# Mutating a nanobody against a Paenibacillaceae ubiquitin-like domain

The starting design is a 116-residue nanobody that rests its framework and all three CDR loops against a ubiquitin-like domain-containing protein from Paenibacillaceae. Every structure and effect described here is computed, and none is measured.

Target sequence: MIFLYVYEQGNPPALCLPVNPEDKWAEFKQVIGGLYKLNADEAKMTYFDEPFTPQDDRTLAELGIKHKGLLKIVG

Starting design: QVQLQESGGGLVQAGGSLRLSCAASGNFSSISVMGWYRQAPGKEREFVAGINSVDTNYADSVKGRFTISRDNAKNTVYLQMNSLKPEDTAVYYCAAYSLKEKRLYWGQGTQVTVSS

Predicted complex (target, then binder):
């Protein structure tokens, strides 16, 4: 279990969320979609301000997400 | 549904201490993490401290001065605030996150005012 900051551009605050790095993107994207009421497959994201293009079958760890990382929803 | 009730805010002189409490009621078994956020006048709400089953996390501005803790038997989270500064003046909000429901719950907030 790690902490991940998630920020929707223009919609503060950045939320500090608990995530399991062994969870797959397919599961975690449902959290994003529910929390922000958006379609996570269509959302544009960055990780530490670099383009982030996740795949459903990859874990958060495999996608490079680490403790105190910053995931932004930019579009 | 989950309801959060903050208490413990107030007026304190700089250098002083306060302890905030956040009691969760309702279906608390779905709650994965609890935390504190604050909003100063004219500023955006910001993260202060968070706690889950294995670890804690703090904003850099409060590290070493604030301590978050949890009493699982009471479903209550505490924020011990020491060495308070005027810049800590804000409304402090408790938040709880449910992974099962994919929801974030907020309390109504408690005012903390630190005078010089």
């Amino acid at each position: 279990m790690i902490f991940l900051y998630v920020y929707e551009q223009g919609n503060p605050p950045a939320l500090c969320l608990p995530v399991n790095p062994e969870d797959k993107w397919a599961e975690f994207k449902q959290v994003i979609g529910g929390l922000y009421k958006l379609n996570a497959d269509e959302a544009k994201m960055t990780y530490f301000d670099e383009p982030f293009t996740p795949q459903d079958d990859r874990t958060l760890a495999e996608l490079g997400i680490k403790h105190k990382g910053l995931l932004k929803i930019v579009g | 549904q989950v309801q959060l009730q903050e208490s413990g805010g107030g007026l304190v002189q700089a250098g002083g201490s306060l302890r905030l409490s956040c009691a969760a009621s309702g279906n608390f078994s779905s709650i994965s993490v609890m935390g504190w956020y604050r909003q100063a006048p004219g500023k955006e709400r910001e993260f202060v401290a968070g706690i889950n089953s294995v670890d804690t996390n703090y904003a850099d501005s409060v590290k070493g001065r604030f301590t978050i803790s949890r009493d699982n038997a009471k479903n209550t989270v505490y924020l011990q605030m020491n060495s308070l500064k005027p810049e800590d003046t804000a409304v402090y909000y408790c938040a709880a996150y449910s992974l099962k429901e994919k929801r974030l719950y907020w309390g109504q907030g408690t005012q903390v005012t630190v005078s010089s």

Numbering runs sequentially along each chain, without an antibody scheme. The binder's framework residues Tyr37, Glu44, Arg45, Phe47 and Trp106 cover target Tyr5 and the stretch from Pro12 to Cys16. In CDR1, Val33 meets target Pro18. CDR2 lies over target Phe3, with binder Asn57 hydrogen-bonding to target Tyr5 and Lys68, while CDR3 reaches the target's helical residues Gln30, Val31 and Leu35. Each design is compared with the best so far, the incumbent.

## 1. L104A

When L104A is introduced into the starting design, predicted binding holds steady. Leu104 in CDR3 packs against target Leu15, whereas alanine only grazes target Leu35. Elsewhere, the backbone of binder Tyr58 gains a hydrogen bond to target Lys68. The leucine appears dispensable, but the starting design remains the incumbent.

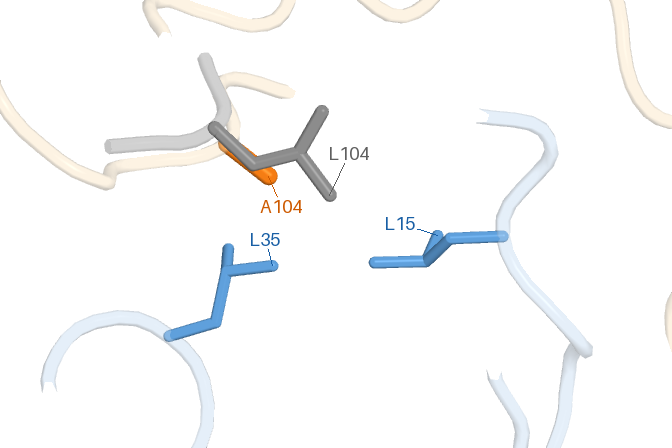
L104A beside target Leu15 and Leu35, with the old side chain gray, the new one orange and target residues blue. These views use one predicted model apiece and draw its polar contacts as dashes; a bond that most other predictions lack is treated as absent in the text.

## 2. V33F

What V33F produces is tighter predicted binding. Valine at this CDR1 position reaches only target Pro18, while phenylalanine also packs against Phe3 and Cys16. The larger ring probably covers more of this nonpolar patch on the target's strands. This design becomes the incumbent.

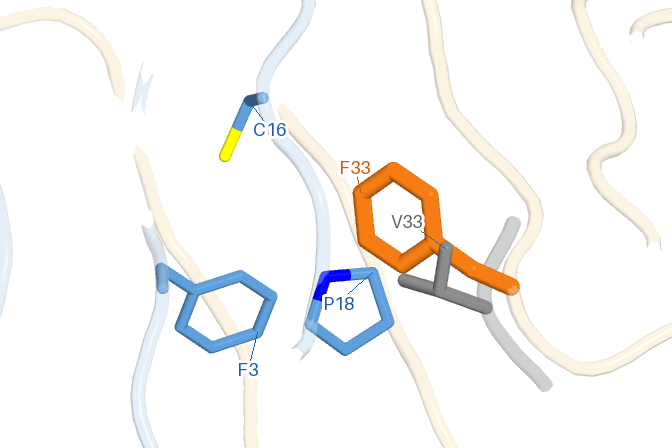
V33F with target Phe3, Cys16 and Pro18.

## 3. D55G

For D55G, predicted binding goes down sharply. In the incumbent, Asp55 of CDR2 lies against target Phe3; the mutant has no reliable pose. Glycine removes the side chain and frees the backbone, which may unsettle the loop. Asp55 stays.

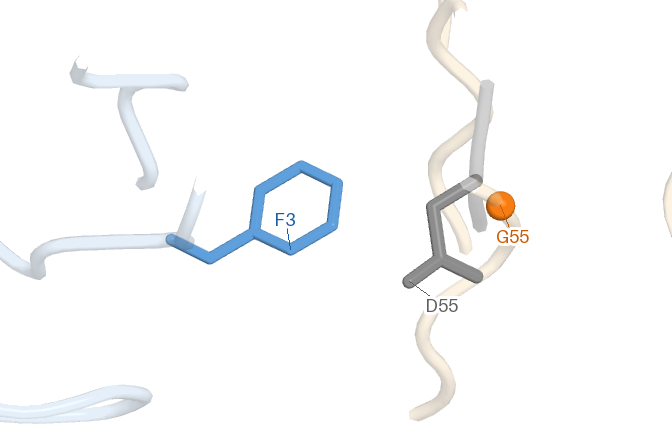
D55G with target Phe3.

## 4. F33L, R103M and L104W

In silico, F33L, R103M and L104W together should greatly lower affinity. They replace the binder's ring over target Phe3, Cys16 and Pro18, an arginine brushing Leu35, and the leucine against Leu15. No dependable complex emerges. Lost aromatic packing or crowding by tryptophan could be responsible, but the effects cannot be separated, and none of the mutations is kept.

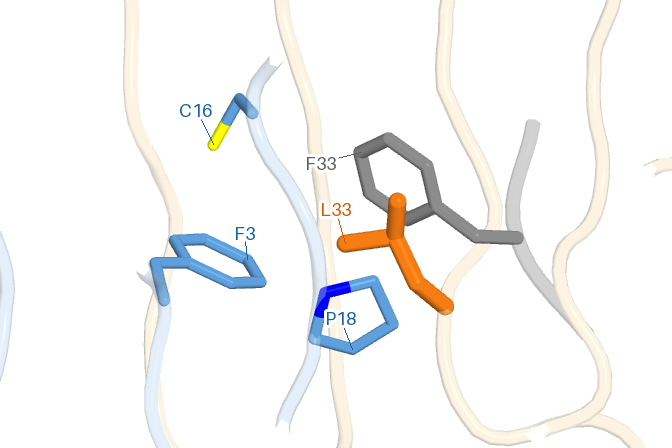
F33L with target Phe3, Cys16 and Pro18.

## 5. D55Y

With D55Y installed, the nanobody is predicted to be an inferior binder. An aromatic ring might seem a natural partner for target Phe3, which the aspartate touches, yet the resulting pose is uncertain. The site may not accommodate that bulk, and the incumbent stands.

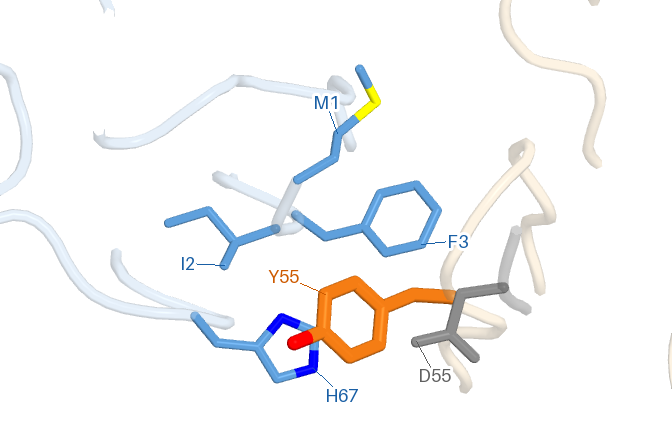
D55Y with target Met1, Ile2, Phe3 and His67.

## 6. T56E, N57S and R103Y

The expectation is that T56E, N57S and R103Y weaken binding considerably. Binder Thr56 and Arg103 only skim the target, but Asn57 packs against target Phe3 and Cys16 and hydrogen-bonds to Tyr5. Shortening it to serine is a plausible cause, although a triple mutant with no trustworthy pose cannot establish this. All three are discarded.

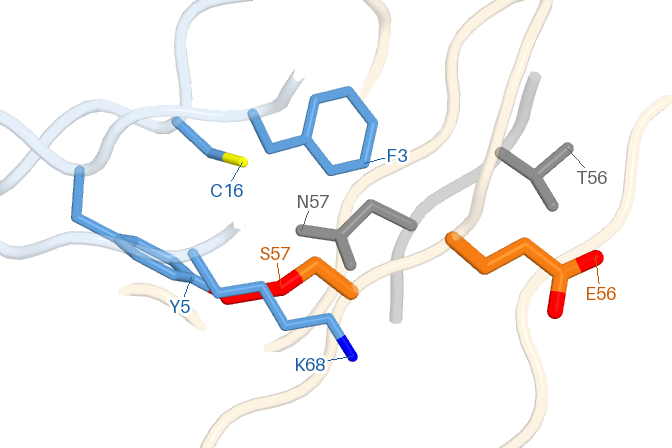
N57S and T56E with target Phe3, Tyr5, Cys16 and Lys68.

## 7. D55E

When D55E is introduced into the incumbent, predicted binding declines. Glutamate preserves the charge and adds one methylene, yet the complex can no longer be placed with confidence. Taken with the glycine and tyrosine results, this suggests that aspartate's particular size and shape suit the position beside target Phe3. Asp55 is retained.

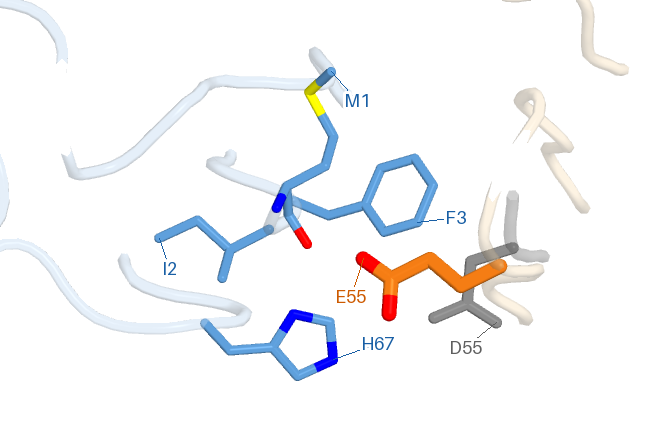
D55E with target Met1, Ile2, Phe3 and His67.

## 8. V54E

The computed result of V54E is tighter binding. Valine and glutamate at this CDR2 position both only brush target Met1, so the contacts do not explain the gain. A charged side chain may simply suit the exposed rim of the interface. Glu54 joins Phe33 in the new incumbent.

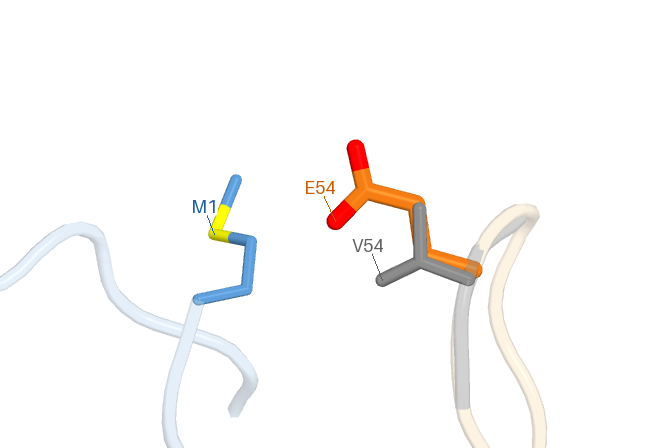
V54E with target Met1.

## 9. Y97W

For Y97W, predicted binding falls steeply. Tyr97 in CDR3 packs against target Leu17 and Leu35, between a strand and a helix, whereas the tryptophan variant yields no credible pose. The double ring is probably too large for that space. The incumbent is unchanged.

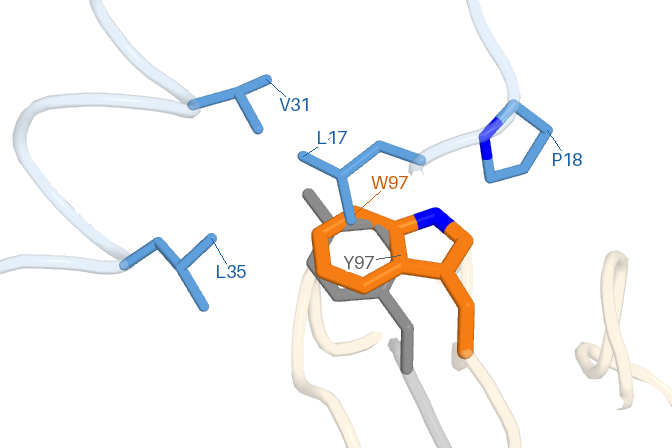
Y97W with target Leu17, Pro18, Val31 and Leu35.

## 10. N57D and Y58F

In silico, N57D with Y58F should lower affinity substantially. Binder Asp57 keeps the hydrogen bond to target Tyr5 and forms a salt bridge with Lys68, but loses Cys16. Phe58 gives up tyrosine's light contacts with the target.

Nearby, binder Asp60 loses its own salt bridge to Lys68, and Asp55 trades packing on target Phe3 for a hydrogen bond to His67. The new ion pair thus replaces an existing one amid a wider rearrangement. Neither mutation can be blamed alone, and both are dropped.

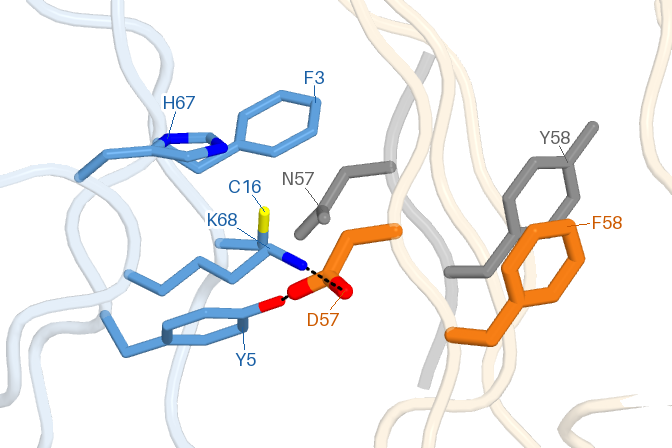
N57D and Y58F with target Phe3, Tyr5, Cys16, His67 and Lys68.

## 11. N52T and T56A

With N52T and T56A installed, the nanobody is predicted to be a superior binder. Asn52 in CDR2 only grazes target Phe3 and Pro18, while threonine packs against both, plausibly through its methyl group. Position 56 remains marginal to Phe3. The contacts point to Thr52 without isolating it, and both mutations enter the incumbent.

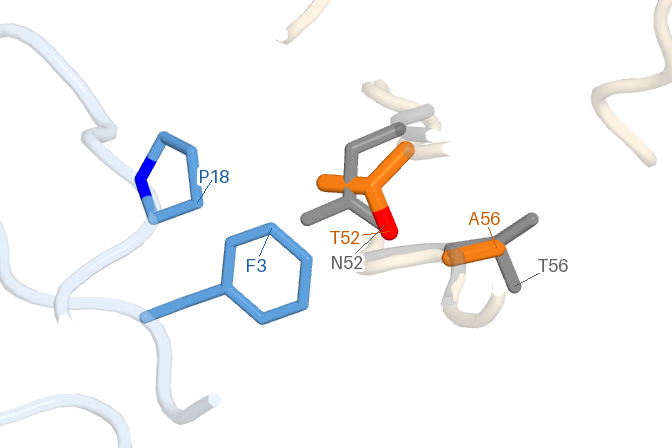
N52T and T56A with target Phe3 and Pro18.

## 12. T52E, L99I and R103M

T52E, L99I and R103M are expected to weaken binding. Binder Glu52 still packs against target Phe3 and Pro18, but brings a charge to a nonpolar surface, which may be costly. In CDR3, Ile99 loses leucine's faint contact with target Val31, and Met103 skims Leu35 as arginine does. The cause is unresolved, and the incumbent stands.

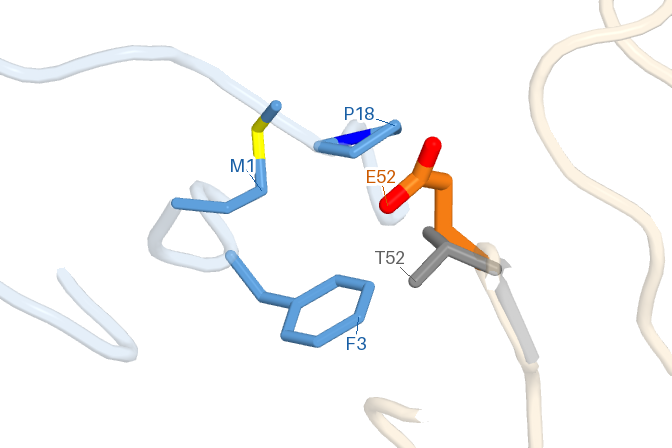
T52E with target Met1, Phe3 and Pro18.

## 13. A56T, N57E and L104A

When A56T, N57E and L104A are introduced together, predicted binding improves. Binder Glu57 keeps asparagine's contacts with target Phe3, Tyr5 and Cys16 and adds a salt bridge to Lys68. Its extra length may let it span a site that Asp57 covers only partly. The restored Thr56 remains peripheral.

Ala104 withdraws from target Leu15, where binder Tyr97 and Trp106 now pack, and binder Leu99 gains target Pro18. Some contacts lapse, including binder Phe33 with Cys16 and Tyr97 with Leu35. Since L104A alone is neutral in design 1, Glu57 is the likeliest contributor, though it is not tested alone. All three are carried forward.

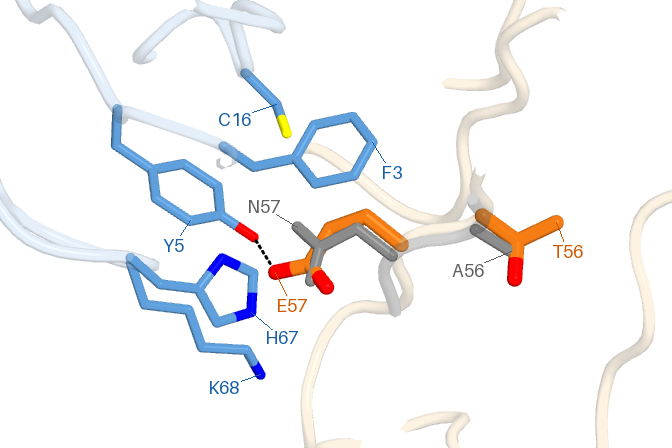
N57E and A56T with target Phe3, Tyr5, Cys16, His67 and Lys68.

## 14. T52S and K102R

What T52S and K102R produce is weaker predicted binding. Binder Ser52 loses target Pro18 and only brushes Phe3, while Arg102 in CDR3 matches lysine's packing on target Gln30, Val31 and Gly34. Binder Phe33 regains Cys16, but the missing threonine methyl may matter more. Neither mutation is kept.

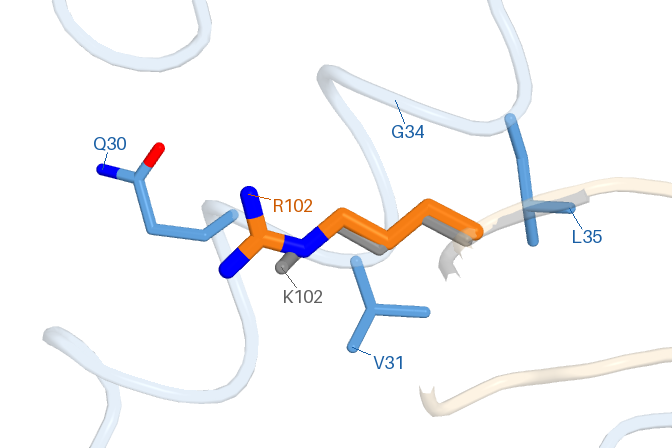
K102R with target Gln30, Val31, Gly34 and Leu35.

## 15. T56V, Y97E and K102E

For T56V, Y97E and K102E, predicted binding stays about level. Binder Val56 remains peripheral, and Glu97 replaces tyrosine's packing on target Leu15 and Leu17 with glancing contacts. Glu102 keeps the helix contacts despite its reversed charge and adds a backbone-to-backbone hydrogen bond with target Leu35. Gains may offset losses, or Tyr97 may be less essential than its packing suggests. The incumbent stays.

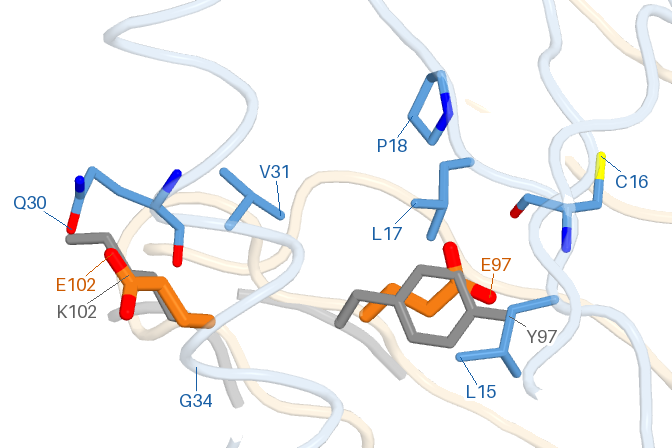
K102E and Y97E with target Leu15, Cys16, Leu17, Pro18, Gln30, Val31 and Gly34.

## 16. L99Y

In silico, L99Y should leave affinity about the same. Tyrosine keeps leucine's packing on target Pro18, hydrogen-bonds to its backbone and reaches Val31. Meanwhile, binder Tyr97 shifts from target Leu15 to Pro18, which may cancel the benefit. Leu99 is retained.

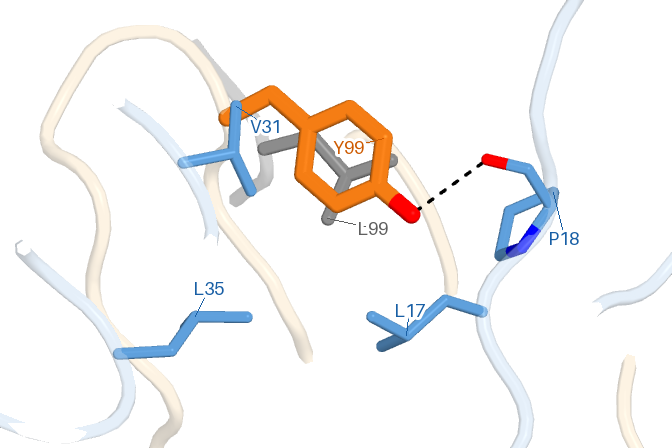
L99Y with target Leu17, Pro18, Val31 and Leu35.

## What the predictions favor

The best overall is design 13, which differs from the start by V33F, N52T, V54E, N57E and L104A. Its interface is modelled with confidence, and its predicted binding is far stronger than that of the starting design.

Final design: QVQLQESGGGLVQAGGSLRLSCAASGNFSSISFMGWYRQAPGKEREFVAGITSEDTEYADSVKGRFTISRDNAKNTVYLQMNSLKPEDTAVYYCAAYSLKEKRAYWGQGTQVTVSS

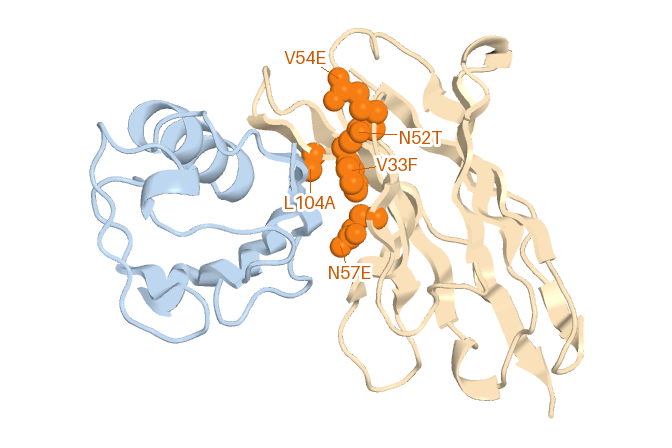
The whole final complex, with the target pale blue, the binder pale orange and side chains that differ from the start as orange spheres.

The predictions favor close nonpolar cover of target Phe3 and Pro18, supplied by an aromatic ring at binder position 33 and a small branched threonine at 52. Around this patch they favor acidic binder residues: glutamate at 54, aspartate at 55, and a glutamate at 57 long enough to join target Tyr5 and Lys68 while Asp60 keeps its salt bridge.

The unmutated framework residues Tyr37, Glu44, Arg45, Phe47 and Trp106 carry the contacts with target Tyr5, Pro12, Pro13, Leu15 and Cys16. In CDR3, Tyr97, Leu99 and Lys102 cover the target's strand and helix with some latitude, and position 104 can be small.

The clearest changes to avoid in the binder are tryptophan at 97 and glycine, tyrosine or glutamate at 55. Serine or glutamate at 52 and serine or aspartate at 57 are also disfavored, though only on the evidence of combined mutations.